# Shaping a nanobody against a cupin type-2 domain-containing protein

Target sequence: MGIEHSHHLENPNATTPPPKLELISSVPMPPVPDNAEAMTILVTLPPGSAGNPPHRHTGPAFGYMIKGEMIFELEGEPQRVVKAGESFWEPGGDVIHYQDANNLPGAETAFVVTMFGVAGQPMLIPVSAEELEERRDRRAPRP

Starting nanobody: EVQLVESGGGLVQAGGSLRLSCVASGIDLSTRILAWYRQPPGNERDWVATIMSRHPHNADSVKGRFTVSRDNAKNTLYLQMNSLEPEDTATYYCWDMNRGIWGQGTLVTVSS

Here is the predicted structure of the unmutated complex.
Amino acid sequence: MGIEHSHHLENPNATTPPPKLELISSVPMPPVPDNAEAMTILVTLPPGSAGNPPHRHTGPAFGYMIKGEMIFELEGEPQRVVKAGESFWEPGGDVIHYQDANNLPGAETAFVVTMFGVAGQPMLIPVSAEELEERRDRRAPRP
Amino acid sequence: EVQLVESGGGLVQAGGSLRLSCVASGIDLSTRILAWYRQPPGNERDWVATIMSRHPHNADSVKGRFTVSRDNAKNTLYLQMNSLEPEDTATYYCWDMNRGIWGQGTLVTVSS
């Protein structure tokens, strides 16, 4: 160990473990608009919740799981389970977000989502039943 | 605890109007994404209107006949329904996206 000189300039962090850095996600994302707004929401789903109805994000959205397990499904992709400590993202635009159901029948699931969009415009738009029916062939097969 | 309680439903003649209310407790509406959905008899719930913390947004499906608004001082979300038709007959629900909870619903019946 090459401590040069401990001329009593003690490192006040010498007894503190260094921070741990872990890359969780890096994705190529759509451009952020010039007049963008970022909005972060906390979603806390009760045990066994079917989650939010199908919707679209008007821009990219990035999520991180705080606790529990979520069933995540985007139009054109198979559903998957996202667990505490993992991230997820969606490009927004035309892509329908079909599911964010709580995969735990006996516990809460919670996650944060940061959405990007145009300031003063909606960032999330639910999808009507009529459009869901019109687009159903774009949905990946369900298990 | 978070609760959403809808009211203002009832029987109305076609062409009439109703104003629905959703009173929230346990949350501050200014920080929430809230929506109105409706469930016609024998059908799935269908989106009607959404309000994000900064801006209301009405679903195009109601073609300007319905207007969502809110009163933060009363912690209440409103749905003004005009030019009602029998096909608007449904149970109307308030939804809090942040907690993933529904209100108990209020029945609207539009007679011809």
């Amino acid at each position: 160990m090459g401590i040069e000189h401990s001329h009593h300039l003690e490192n006040p962090n010498a007894t503190t473990p260094p921070p741990k850095l872990e890359l969780i996600s890096s994705v190529p994302m759509p451009p952020v608009p010039d007049n963008a707004e970022a909005m972060t929401i906390l979603v806390t789903l009760p045990p066994g919740s079917a989650g939010n109805p199908p919707h679209r994000h008007t821009g990219p959205a990035f999520g991180y799981m705080i606790k529990g397990e979520m069933i995540f499904e985007l139009e054109g992709e198979p559903q998957r389970v996202v667990k505490a400590g993992e991230s997820f993202w969606e490009p927004g635009g035309d892509v329908i977000h079909y599911q964010d159901a709580n995969n735990l029948p006996g516990a809460e699931t919670a996650f944060v989502v940061t959405m990007f969009g145009v300031a003063g415009q909606p960032m999330l738009i639910p999808v009507s039943a009529e459009e869901l029916e019109e687009r159903r062939d774009r949905r990946a097969p369900r298990p | 605890e978070v609760q959403l309680v809808e009211s203002g439903g009832g029987l109305v003649q076609a062409g009439g109007s109703l104003r629905l209310s959703c009173v929230a407790s346990g949350i501050d509406l200014s920080t929430r994404i809230l929506a109105w959905y409706r469930q016609p008899p024998g059908n799935e719930r269908d989106w009607v209107a959404t309000i994000m913390s900064r801006h209301p947004h009405n679903a195009d499906s109601v073609k300007g006949r319905f207007t969502v608004s809110r009163d933060n001082a009363k912690n209440t979300l409103y749905l003004q329904m005009n030019s009602l038709e029998p096909e608007d007959t449904a149970t109307y629900y308030c939804w809090d996206m942040n907690r993933g909870i529904w209100g108990q619903g209020t029945l609207v019946t539009v007679s011809s």

The starting binder covers hydrophobic target strand residues, including M39, I41 and L124–P126, and the target loop G51–P53. Numbering is sequential along each chain, not by an antibody scheme. All structures and outcomes here are computed predictions, not measurements. Each variant is built on, and compared with, the incumbent, the best design so far.

## 1. H55R

Does H55R reduce the binder's affinity for the target?

Result: No, predicted affinity increases, and this variant becomes the incumbent. In CDR2, histidine rests against target G120. The longer, positively charged arginine keeps that contact, forms a salt bridge with target E37 and hydrogen-bonds to the backbone of target Q121, which probably explains the gain.

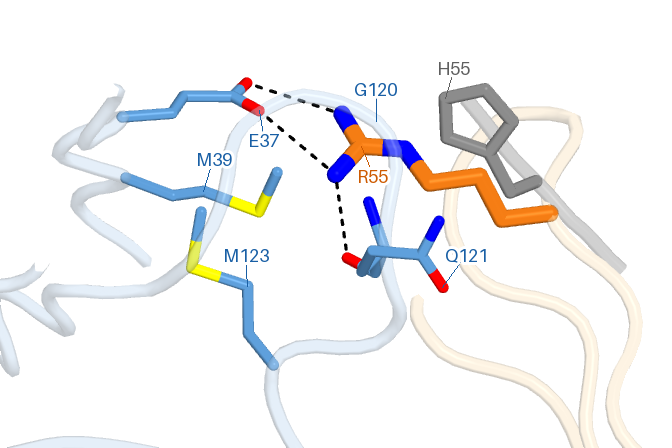
H55R near target E37, G120 and Q121, with the old side chain gray, the new one orange and target residues blue. These views use one predicted model apiece and draw its polar contacts as dashes; the discussion ignores those that don't recur across predictions.

## 2. M52G

Should I prioritize M52G when choosing which binders to make?

Result: No, predicted binding falls sharply. This CDR2 methionine lies against target M39, M115 and M123. With glycine, no reliable binding arrangement emerges, perhaps because it leaves that hydrophobic patch uncovered and loosens the loop.

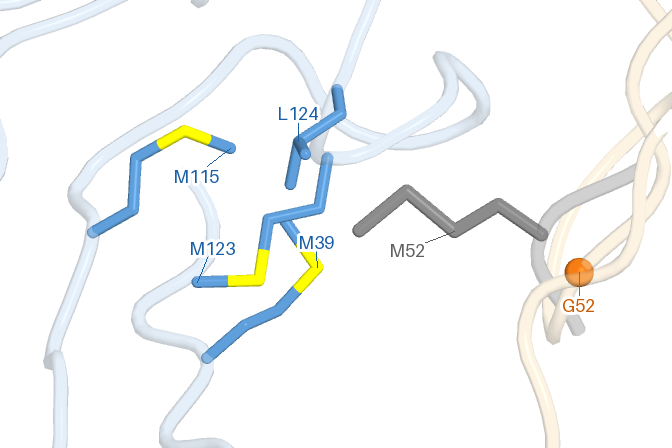
M52G beside target M39, M115, M123 and L124.

## 3. M52N/D96P/N98R/G100D

With M52N/D96P/N98R/G100D, would the complex be more or less stable?

Result: Much less stable, by prediction. The binder cannot be placed with confidence. M52N removes methionine from the hydrophobic patch, while the other changes may distort CDR3, where binder N98 hydrogen-bonds to the backbone of target L42 and T44. No single change can be blamed.

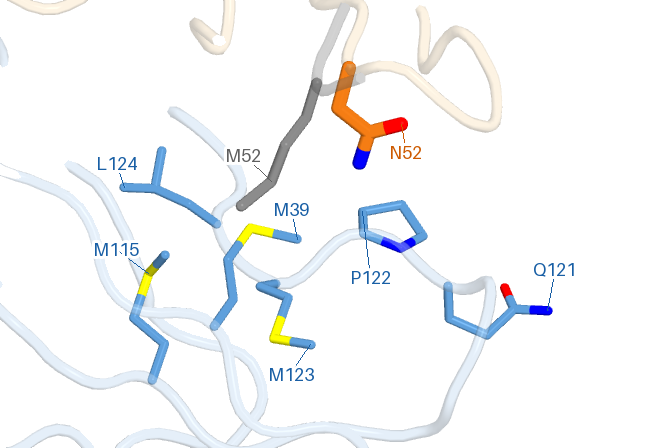
M52N overlaid on the incumbent's pose, near target M39, M115 and M123.

## 4. H57L/M97F/N98Y

Does H57L/M97F/N98Y reduce affinity?

Result: Yes, predicted affinity drops steeply. The binder sits differently, and its position 57 moves from target P122 and I125 to M39 and M123. In CDR3, F97 adds packing on target P53 but loses a backbone hydrogen bond to N52. Binder Y98 leans on target N52, giving up the bonds to L42 and T44. The new packing apparently cannot replace these hydrogen bonds.

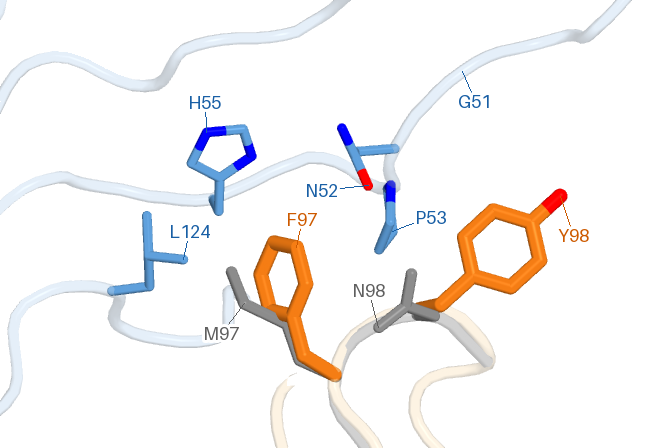
M97F/N98Y near target N52, P53, H55 and L124, with the old binder overlaid on the new pose.

## 5. G100K

Is G100K worth prioritizing?

Result: No, binding is expected to fall greatly. This CDR3 glycine just brushes target L45, S49 and N52, and lysine leaves no trustworthy pose. There may be too little room for a long, charged side chain.

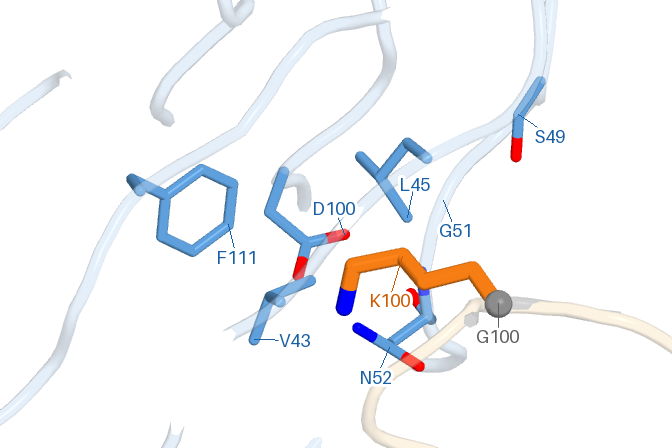
G100K overlaid on the incumbent's pose, near target L45, S49, G51 and N52.

## 6. R99K

Would R99K make the complex more or less stable?

Result: The modelled complex is much less stable. In CDR3, arginine lies against target T44 and forms a salt bridge with E108. Lysine keeps the charge but loses the bridge, only grazing target T44 and P46, so arginine's reach and shape seem to matter. Packing of binder R55 on target Q121, and of binder M97 on target H55, also disappears.

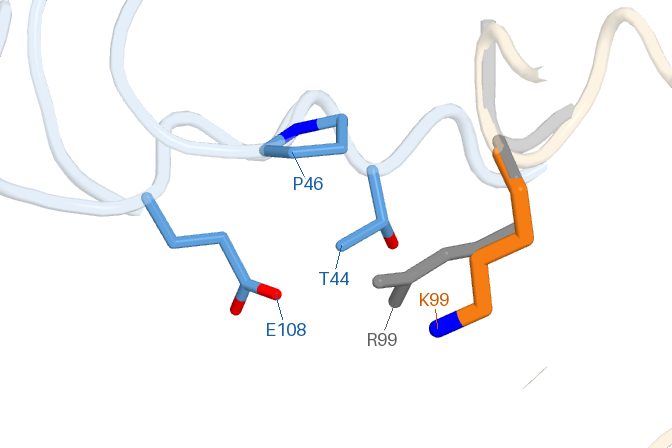
R99K beside target T44, P46 and E108.

## 7. R99T

Does R99T weaken binding?

Result: Yes, predicted affinity decreases greatly. Short, neutral threonine only skims target T44–P46, and binder M97 again loses target H55. As with lysine, the missing salt bridge to target E108 is a likely cost in this incumbent.

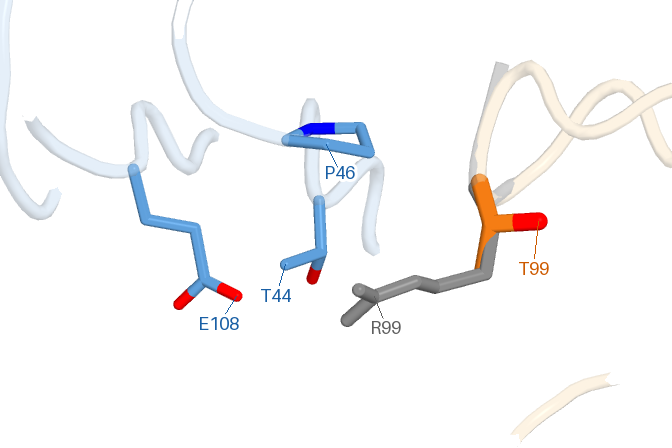
R99T beside target T44, P46 and E108.

## 8. I33F/W95H/G100A

Should I prioritize I33F/W95H/G100A?

Result: Yes, predicted binding rises, and all three changes enter the incumbent. In CDR1, the larger F33 keeps target I41 and reaches M39 and M115, hydrophobic partners suited to an aromatic ring. In CDR3, H95 retains tryptophan's hydrogen bond to target N52 and contact with P53, while A100 settles against target G51.

Elsewhere, binder M52 leaves target M39 and M123, binder M97 stops packing against target N52, and binder R99 no longer forms its salt bridge. This variant alone cannot apportion the credit.

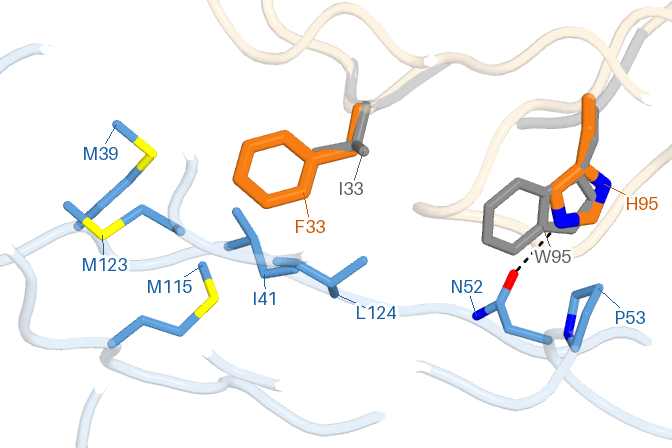
I33F/W95H among target M39, I41, N52, P53 and M115.

## 9. A100G

If A100G went into the binder, would the complex be more or less stable?

Result: Far less stable, as computed. Restoring glycine trades packing on target G51 for glancing contacts. This isolates alanine's value in this incumbent: its methyl group probably fills a small space and may steady CDR3.

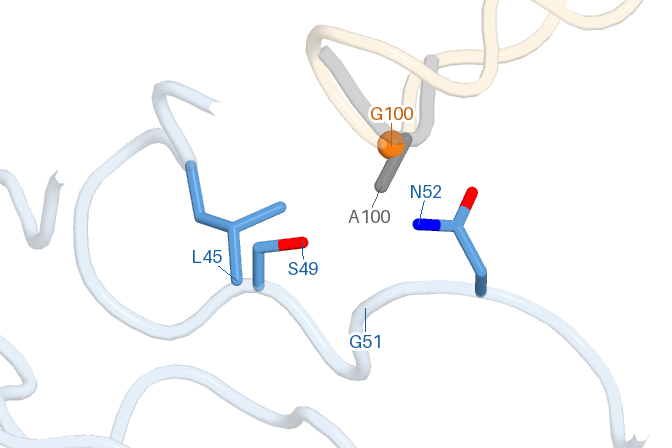
A100G near target L45, S49, G51 and N52.

## 10. F33W/T50N/S53T/R99T

Does F33W/T50N/S53T/R99T reduce affinity?

Result: Yes, predicted affinity decreases. Binder W33 additionally reaches target M123 and L124, binder N50 hydrogen-bonds to the backbone of target L124, and binder M52 and A100 gain packing. Neither new threonine engages the target firmly. The contacts do not explain the decline.

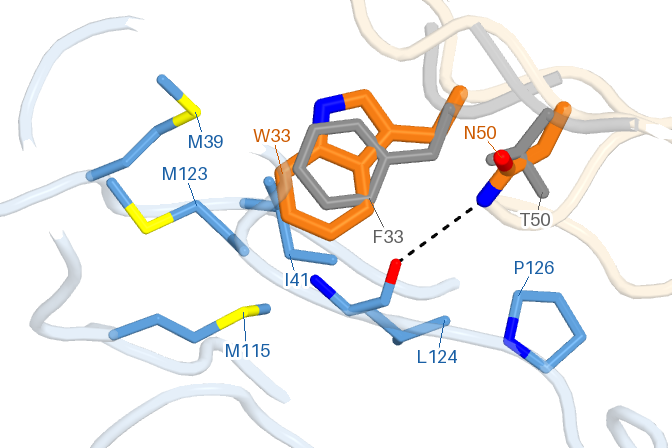
F33W/T50N near target M39, M123, L124 and P126.

## 11. R55K/H95W/M97F/R99T

Does R55K/H95W/M97F/R99T deserve priority?

Result: No, modelled binding falls sharply. Binder K55 loses the salt bridge to target E37, and binder F97 loses the backbone hydrogen bond to target N52. Binder W95 and F97 add packing, while position 99 stays peripheral. The lost polar contacts plausibly outweigh the added bulk, though no change is isolated.

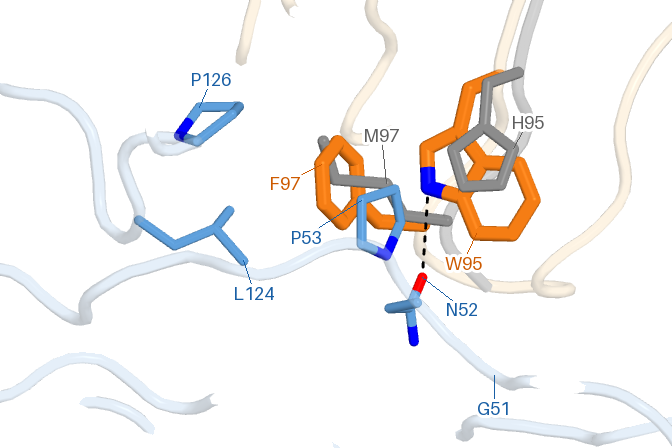
H95W/M97F beside target G51, N52, P53, L124 and P126.

## 12. H95K

Would H95K leave the complex more or less stable?

Result: Much less stable in the prediction, with no dependable pose. Histidine and tryptophan both hydrogen-bond to target N52 and set a ring against P53. Flexible, charged lysine presumably cannot do both jobs.

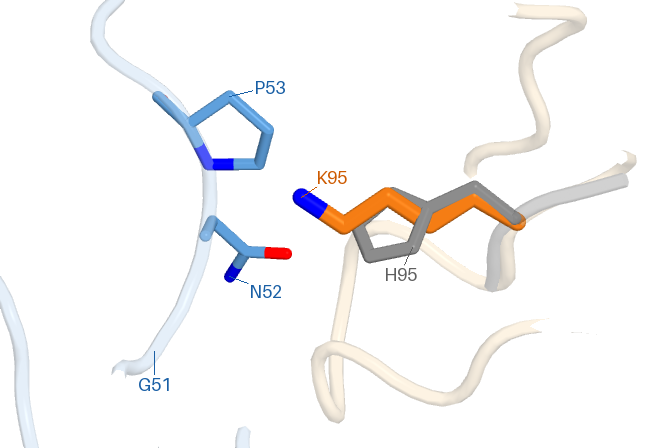
H95K overlaid on the incumbent's pose, near target G51, N52 and P53.

## 13. R55E/M97E/R99Q

Does R55E/M97E/R99Q lower affinity?

Result: Yes, a large drop is predicted. No convincing pose emerges. Binder E55 would face the like-charged target E37, and binder E97 would put charge where methionine meets the hydrophobic target L124. Either could hurt, whereas R99Q alters a residue making little contact.

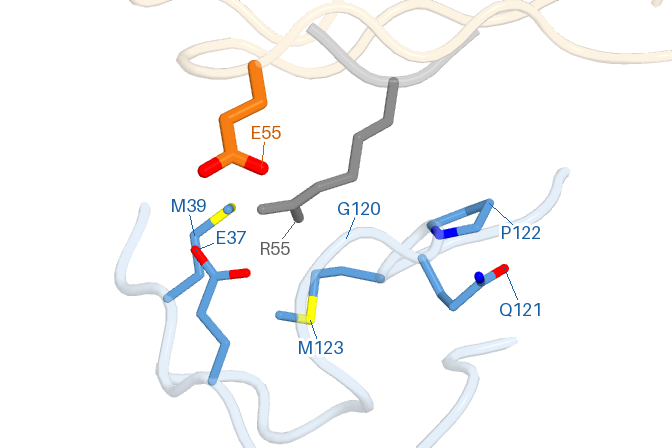
R55E overlaid on the incumbent's pose, near target E37, G120 and Q121.

## 14. S30P/M52E/R54D/R99T

Should I prioritize making S30P/M52E/R54D/R99T?

Result: Yes, predicted binding rises, and this variant becomes the incumbent. Where binder M52 rests on target L124, glutamate lies along target P122 and M123 and hydrogen-bonds to the backbone of M123 and L124. A carboxylate suits exposed backbone NH groups, making this a plausible but unisolated source of the gain.

Binder positions 30 and 54 make no lasting contact before or after, and T99 may be tolerated because the salt bridge is already gone. Binder F33, A100 and I101 gain target L124, N52 and P46 respectively, while binder T50 eases off target P126.

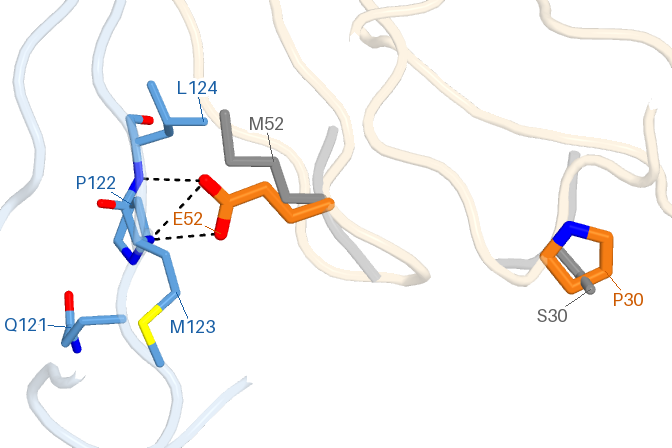
S30P/M52E with target Q121, P122, M123 and L124.

## 15. T50S/R55S/N98L/I101M

With T50S/R55S/N98L/I101M, is the complex more or less stable?

Result: It is predicted to be far less stable. Binder S55 touches target P122 but loses the E37 salt bridge. Binder L98 trades hydrogen bonds with target L42 and T44 for packing on I41, and binder M101 loses target P46. Gains such as binder S50 against target P126 apparently do not compensate.

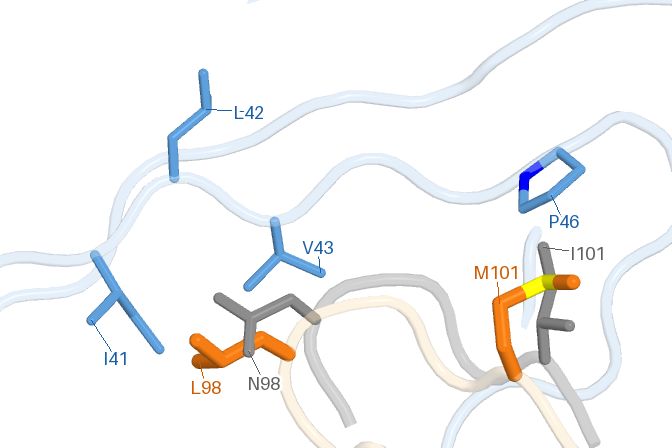
N98L/I101M near target I41, L42, V43 and P46.

## What does this target want from a binder?

The best design is variant 14, predicted to bind far better than the start, with a confidently modelled interface. It carries S30P/I33F/M52E/R54D/H55R/W95H/R99T/G100A.

Final sequence: EVQLVESGGGLVQAGGSLRLSCVASGIDLPTRFLAWYRQPPGNERDWVATIESDRPHNADSVKGRFTVSRDNAKNTLYLQMNSLEPEDTATYYCHDMNTAIWGQGTLVTVSS

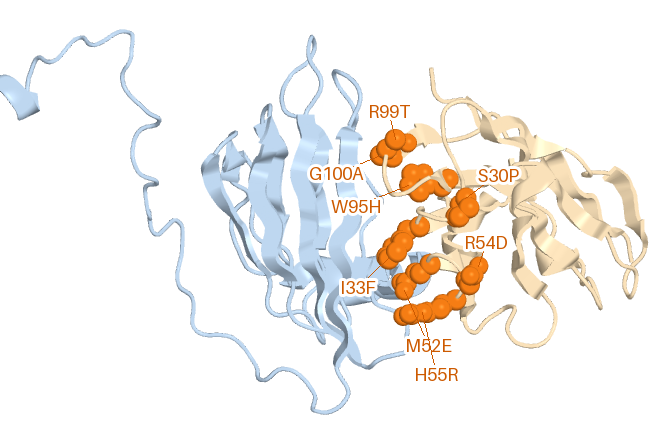
The final complex, with the target pale blue, the binder pale orange and side chains that differ from the start as orange spheres.

In CDR1 and CDR2, the predictions favor phenylalanine at 33 on the target's methionine-rich patch, and arginine at 55 to pair with target E37. Binder position 52 seems to need a long side chain, either methionine for packing or glutamate for bonding to the target backbone.

In CDR3, they favor a hydrogen-bonding ring at 95 against target N52 and P53, methionine at 97 with its backbone bonded to target N52, asparagine at 98 along target L42 and T44, and alanine at 100 against target G51. Arginine at 99 appears important while it reaches target E108. The binder's framework completes the interface, with Y37 and W102 on target P53, W47 on target P126 and D46 on target A129.

The predictions disfavor glycine at binder position 52 and lysine at 95 or 100. Combined changes also argue against giving up the polar contacts at 55, 97 and 98, even in exchange for more packing.